FliJ is a small, helical protein of the bacterial flagellar export apparatus. The site in question ran along its helices, where aromatic and leucine side chains lay among arginines, lysines and glutamates.

The target sequence was: MQVGAATVMELEDASARVAAVGEELEAIEGQLIRLTREGSAGERSLDSVIEELASLVTRLPTAYTTLQECLERRDVTYELVTSVGELHKRVVWLYRRLQLEQVFFSKLRLERTLRDVLYRQILETYDEFSSLEEKEAHLRALSETALASELLKRQDGGEQ

The starting binder, an 82-residue miniprotein, was: MIMTLEEKIDELFEERKKADLKMGEEVDEEYTEEDEKEDVEVYEELKKEAKEKIKNLDELYEVLMEVFDKFFDYQWKKLLKR

The predicted pose of the binder on its target:
């Protein structure tokens, strides 16, 4: 009689832990999507995005370990094994995605930092330009990269 | 550091494409050559659409993130059907 009750409690505990991992991964994915959308749209600082992405990565090892512990129980069911398998795929998927986004936003931050430095250099040499129009053109080209700005001018100026 | 907008788009797509395809292969035990061909075709279609939308460097990263999100969702849904 007592053996049956203990076995039921152990199974429910593992199932509850697996469900909690599922909720944690869903929360991490939701935060990942929000961070990347806000970062790429310029609605959030790139430093904040990169820092928070790194923070999300640190939550995955615990999720992974919890799933492994659930599989090592003697009372594991087929349904539990199936659920763990699906969540394990999701942990690996999120880990890789978070790594990719950290690289992406680190490159974006570097590019914007370099543009800001060049912009300041132009401002510091302001008196060396021959006209206000030349100064404004140079500042815009540096803030958007010379080649990118030139391509956009050609698209807008197709009427010429 | 100085490159055309089209060259920048191609660089970012190729770099990310290699990582995305490798991830699909690594997480899917049933990944086949046909899956790879399909993934490449979807990626190239999304890249073509993105190139038509991008007007400047700032829009580049926003549009690329939308593409990466779409490709991620496509692959994830395919993996779940296994």
């Amino acid at each position: 009689m007592q053996v049956g009750a203990a076995t039921v409690m152990e199974l429910e505990d593992a199932s509850a832990r697996v469900a909690a991992v599922g909720e944690e991964l869903e929360a991490i994915e939701g935060q990942l999507i929000r961070l990347t959308r806000e970062g790429s749209a310029g609605e959030r600082s790139l430093d904040s995005v990169i820092e928070e992405l790194a923070s999300l990565v640190t939550r995955l090892p615990t999720a992974y370990t919890t799933l492994q512990e659930c599989l090592e129980r003697r009372d594991v069911t087929y349904e539990l094994v199936t659920s763990v398998g699906e969540l394990h795929k999701r942990v690996v998927w999120l880990y890789r995605r978070l790594q990719l986004e950290q690289v992406f936003f680190s490159k974006l931050r570097l590019e914007r930092t370099l543009r800001d430095v060049l912009y300041r250099q132009i401002l510091e040499t302001y008196d060396e330009f021959s006209s206000l129009e030349e100064k404004e053109a140079h500042l815009r080209a540096l803030s958007e990269t010379a080649l990118a700005s030139e391509l956009l001018k050609r698209q807008d100026g197709g009427e010429q | 550091m100085i490159m055309t907008l089209e060259e920048k788009i191609d660089e970012l797509f190729e770099e990310r494409k290699k990582a995305d395809l490798k991830m699909g292969e690594e997480v899917d035990e049933e990944y086949t050559e046909e899956d790879e061909k399909e993934d490449v075709e979807v990626y190239e279609e999304l890249k073509k659409e993105a190139k038509e939308k991008i007007k400047n460097l700032d829009e580049l990263y926003e549009v690329l993130m939308e593409v990466f999100d779409k490709f991620f969702d496509y692959q994830w849904k395919k993996l779940l059907k296994r």

The binder met FliJ mainly through its first and third helices. Every structure and every effect of a mutation described here was computed, not measured. Each candidate was built on, and compared with, the best design so far, called the reference.

In the model, E62K appeared to leave the binder better at binding FliJ. On helix 3, the glutamate had rested against target S40 and A41, whereas the lysine only grazed S40, so the contacts did not explain the gain. This candidate became the reference.

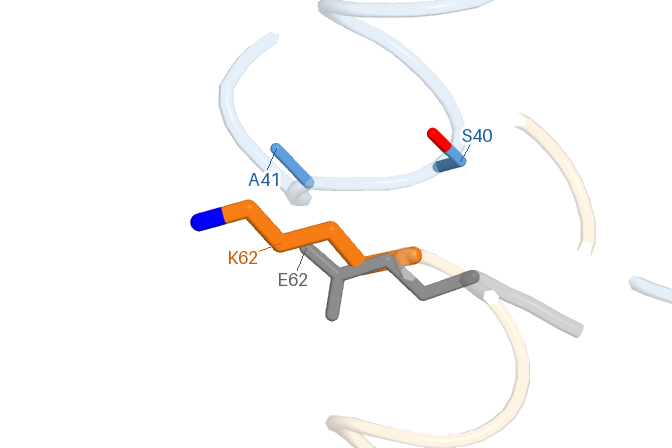
E62K beside target S40 and A41, with the old side chain in gray, the new one in orange and target residues in blue. Throughout, dashed lines are the polar contacts of just the one model drawn; the text follows the consensus of the predictions, so the two can differ.

The prediction for Q75N was a much weaker interface. The glutamine, also on helix 3, had lain against target W93, and with asparagine the binder could not be placed reliably. A side chain one methylene shorter may have fallen short of the indole, but no trustworthy structure showed this. Q75 stayed.

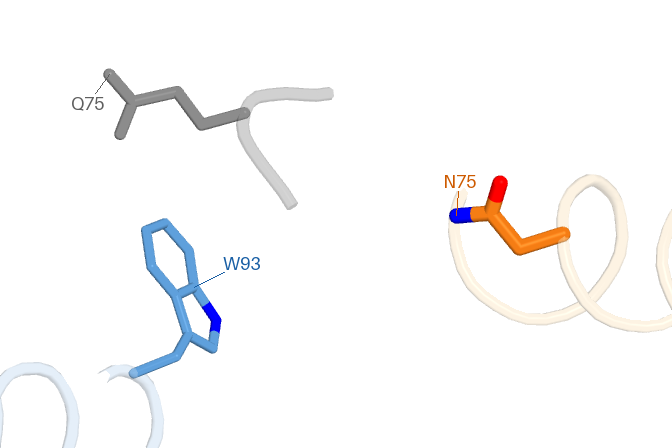
Q75N laid onto the earlier design's pose, beside target W93.

For I2V with L79Y, computed binding was higher. Binder position 2, in a loop, was marginal either way: isoleucine brushed target S143 and S149, and valine only S143. Near the end of helix 3, the leucine had hardly reached target K89 and W93, while the tyrosine settled against both. A broad ring suits a lysine's aliphatic stem and an indole, making L79Y the likelier contributor, though it was not tested alone. Both were carried forward.

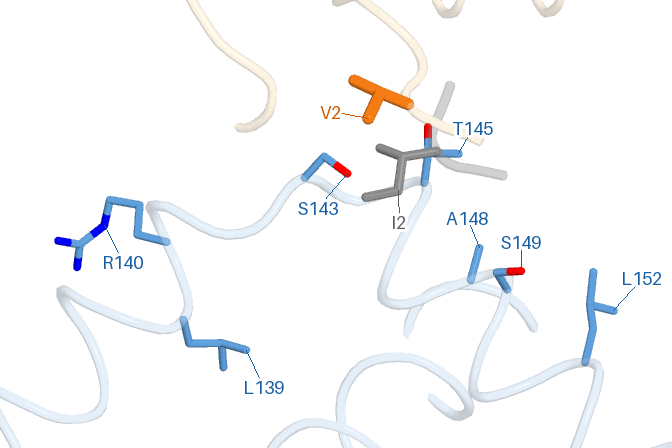
I2V among target residues including S143 and S149.

With W76K, the binder was expected to bind more tightly. The tryptophan on helix 3 had packed against target K89, R90 and W93. The lysine still lay on W93 and added a salt bridge to target E29, which plausibly outweighed the nearby positive charge of R90. The binder also shifted, its D20 gaining a salt bridge and a backbone hydrogen bond with target R96 as its E26 let go of that arginine. This became the reference.

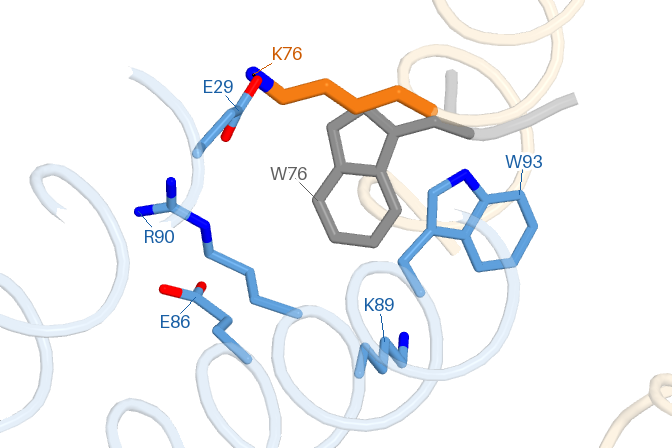
W76K with target E29, K89, R90 and W93.

Taking on Y31D and K76Y brought a large predicted loss of binding. The binder's loop tyrosine at 31 had only skimmed target R96, and the aspartate found no stable partner. The new tyrosine at 76 kept target W93 and hydrogen-bonded to R90, but the E29 salt bridge was gone, and a shift pulled binder D20 away from target R96. Losing the charge pair may have contributed, and neither mutation was kept.

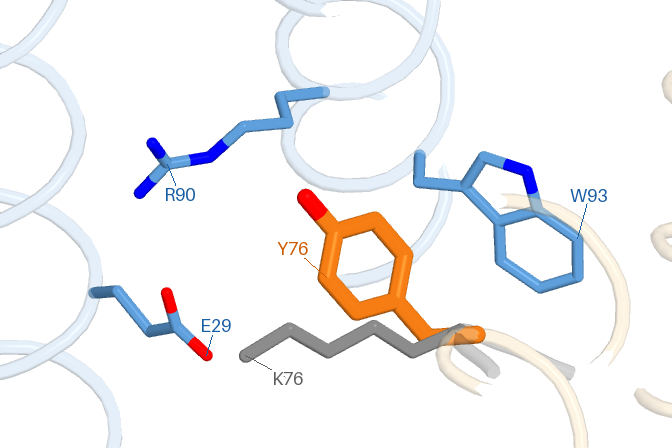
K76Y with target E29, R90 and W93.

When L57K and F68Q went into helix 3, predicted affinity fell. The leucine had touched target E144, but the lysine made no lasting contact. The phenylalanine had packed on target F104, whereas the glutamine merely brushed R97, and the binder shifted. The pair was dropped.

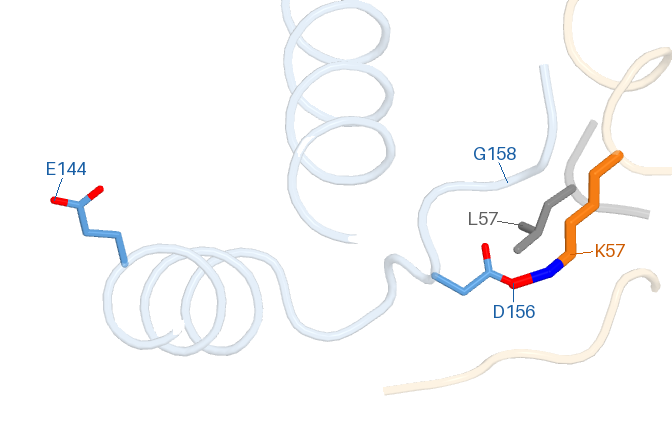
L57K near target E144, D156 and G158.

F68Q alone also appeared, in the model, to leave the binder worse at binding, so it was enough to cause a loss without L57K. Again the contact with target F104 vanished, and binder D20 left target R96. A polar amide was probably a poor substitute for one phenyl ring against another, and F68 stayed.

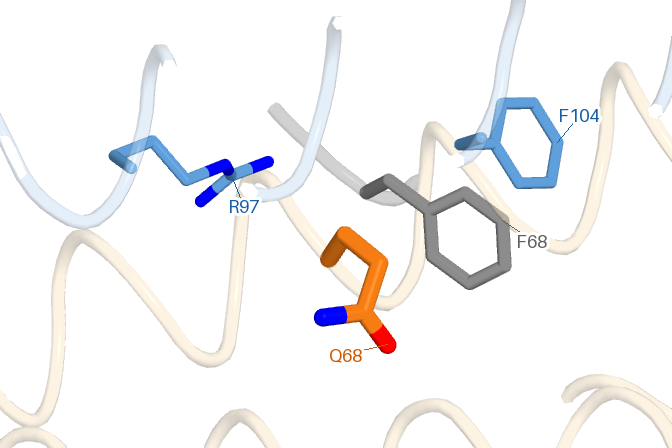
F68Q with target R97 and F104.

The calculation had E11K with Q75L greatly weakening the interface, leaving no dependable pose. Binder E11, on helix 1, had held no steady contact, and Q75 by then only grazed target W93 and R96. Such light contacts did not account for the loss, although this was the second time a change at 75 accompanied one. The reference was unchanged.

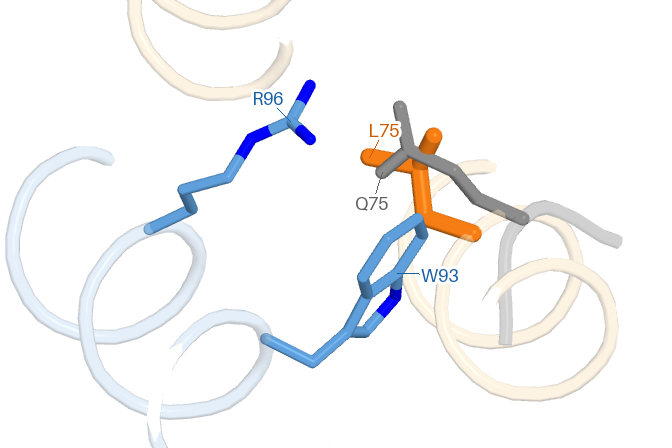
Q75L laid onto the earlier design's pose, beside target W93 and R96.

For K8E, predicted binding was far lower, and the binder's placement became uncertain. This helix 1 lysine had formed a salt bridge with target E111 and leaned on L147. Reversing its charge presumably turned attraction into repulsion, and K8 was retained.

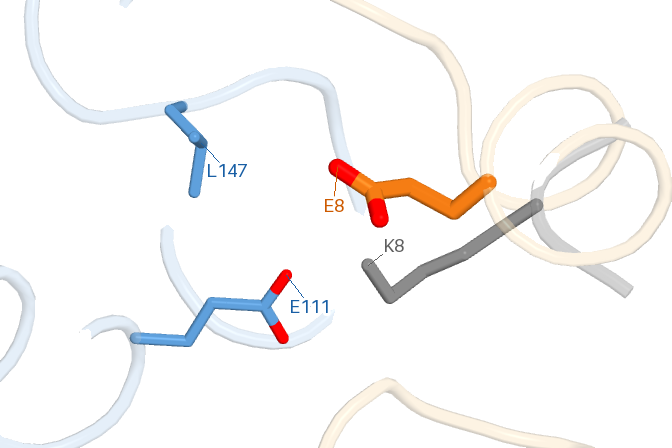
K8E with target E111 and L147.

With L57K and M65N, the binder was expected to hold FliJ more tightly. As before, the lysine gave up target E144 without finding another partner. In the middle of helix 3, the methionine had spread across target T36, S40, E101, F104 and F105. The smaller asparagine kept T36, S40 and F104 and added a hydrogen bond to T36. An amide suits that hydroxyl-bearing patch, though the credit could not be divided between the mutations. Both entered the reference.

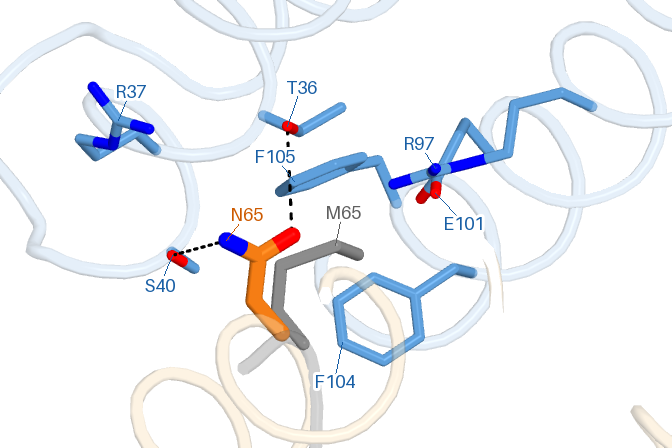
M65N among target residues including T36, S40 and F104.

Adopting R16L and N65L meant a steep loss in modelled binding, with no reliable pose. On helix 1, the arginine had packed on target L100 and paired with E101, despite lying near R97. Leucines could supply neither that salt bridge nor the hydrogen bond from binder N65 to target T36. Either loss might have mattered, and both mutations were discarded.

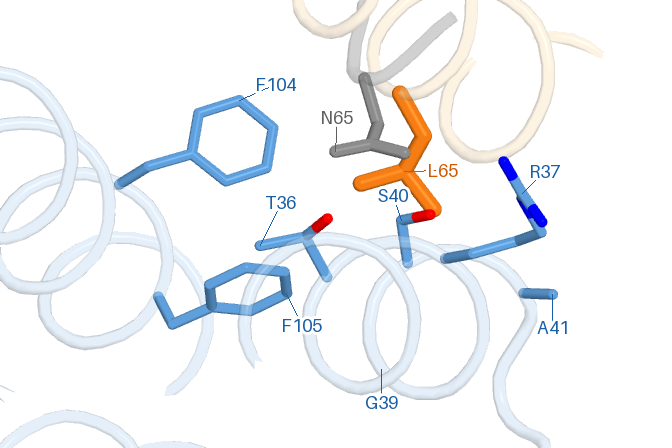
N65L laid onto the earlier design's pose, near target T36, S40 and F104.

Putting in M23F and L80M made predicted affinity fall sharply, and the binder took a different pose. The helix 1 methionine had lain on target R96, Q99 and L100, while the phenylalanine met W93, R96, R97 and L100. At the tip of helix 3, the leucine had touched target K89 and R90; its replacement touched E86 and K89, with a backbone hydrogen bond to K89. These contacts offered no clear cause, and the candidate was set aside.

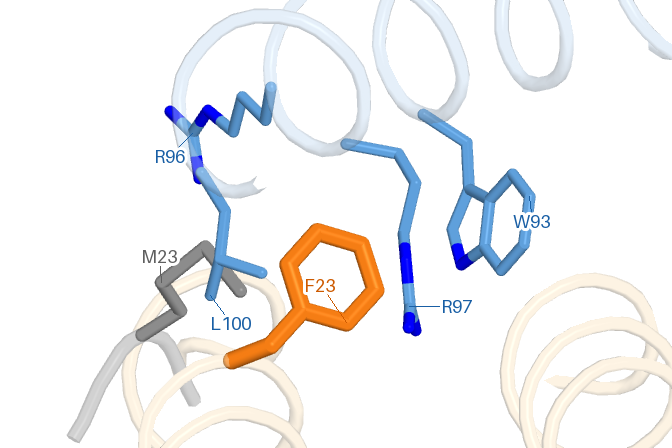
M23F with target W93, R96, R97 and L100, the old binder laid onto the new pose.

In the model, M23F with F68Q appeared to leave the binder much worse at binding. The phenylalanine at 23 reached only target W93, the glutamine lost F104, and binder D20 slipped off target R96. F68Q had already been costly alone, so the share due to M23F was unclear. Neither was kept.

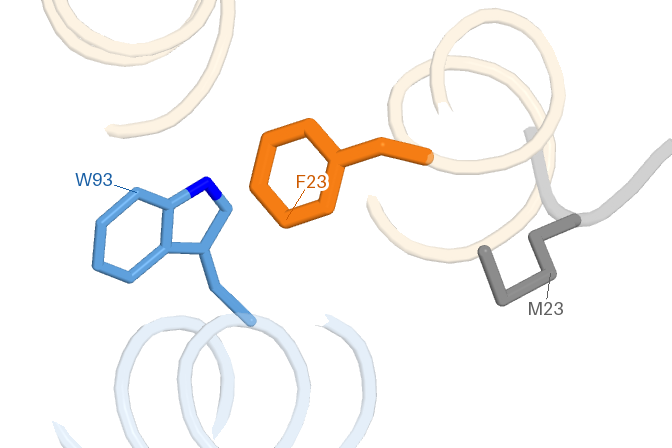
M23F with target W93, the old binder laid onto the new pose.

F68Q with L80M was computed to weaken the interface severely. The methionine kept target K89 and R90 and added W93, but the glutamine again abandoned F104 and the binder shifted. Extra contact at the helix tip apparently could not replace the aromatic pairing, and the reference stood.

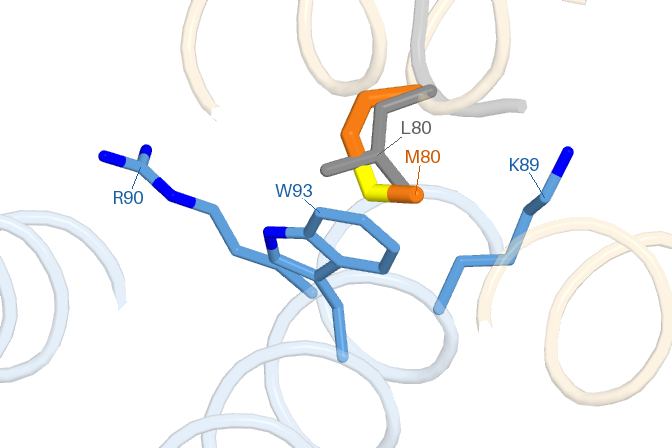
L80M with target K89, R90 and W93.

For E11T with K76Y, expected binding was far lower. Binder E11 had only brushed target K107, and the threonine had no steady partner. The tyrosine left target E29 and W93 and landed on F104, in a different pose altogether. Both candidates carrying K76Y had thus lost the E29 salt bridge, which suggested it mattered, though each had a second mutation. This pair was dropped too.

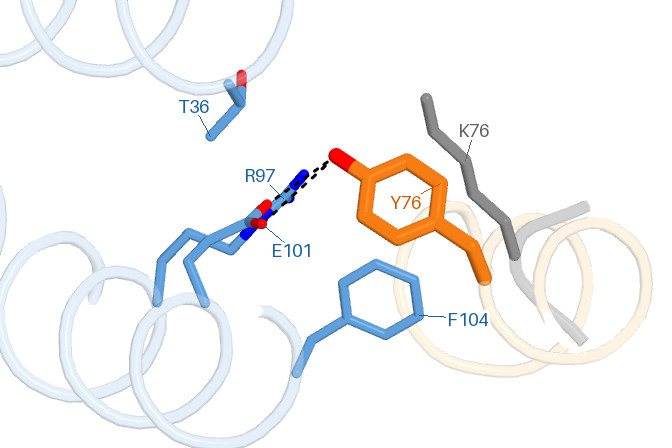
K76Y near target T36, R97, E101 and F104, the old binder laid onto the new pose.

With D20L and M23F, the binder was expected to bind about as tightly as the reference. On helix 1, the leucine surrendered the aspartate's bonds to target R96 and scarcely reached L100, while the phenylalanine covered W93, R96, R97 and L100. The binder shifted, breaking its R16 salt bridge to target E101 and its E30 salt bridge to target K89. The ring's packing may have compensated; in this setting, at least, D20 was dispensable and F23 tolerated. The reference remained.

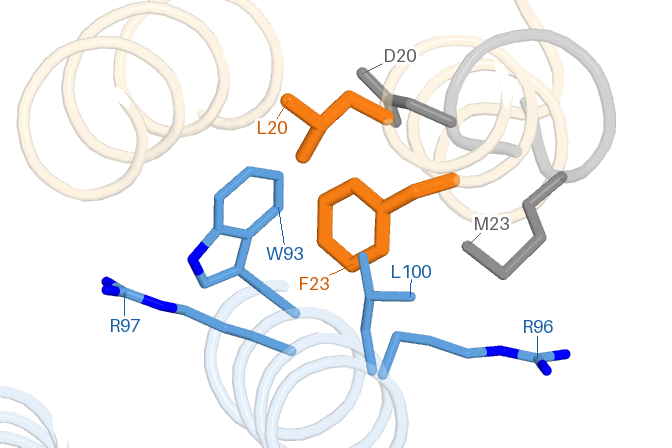
D20L and M23F with target W93, R96, R97 and L100, the old binder laid onto the new pose.

The best design overall was therefore the one carrying I2V, L57K, E62K, M65N, W76K and L79Y. It was predicted to bind far better than the start, with a confidently modelled interface.

Its sequence was: MVMTLEEKIDELFEERKKADLKMGEEVDEEYTEEDEKEDVEVYEELKKEAKEKIKNKDELYKVLNEVFDKFFDYQKKKYLKR

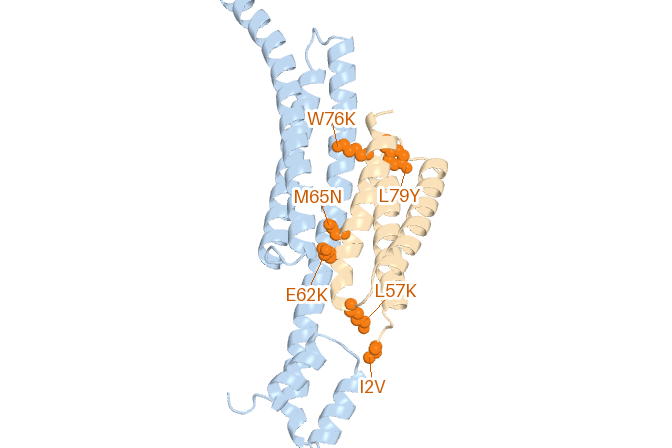
The final complex, with FliJ in pale blue, the binder in pale orange and side chains that differ from the start as orange spheres.

The predictions favored a binder with an aromatic core and matched charges around it. Binder Y61 and F68 packed on target F104, and F72 on W93 and I33. The clearest single-mutation evidence supported phenylalanine at 68, a positive side chain at 8 facing target E111, lysine at 76 reaching E29, glutamine at 75 and lysine at 62, the last two for reasons the contacts left unclear. Asparagine at 65 beside target T36, arginine at 16 beside E101 and tyrosine at 79 were supported only through paired mutations, and Y79 was not among the final model's main contacts. Binder E15, D20 and D69 answered target K107, R96 and R97, although D20 could be traded away alongside M23F. The predictions argued against an acid at 8, glutamine at 68, a shortened side chain at 75 and, less directly, tyrosine at 76 or leucines at both 16 and 65.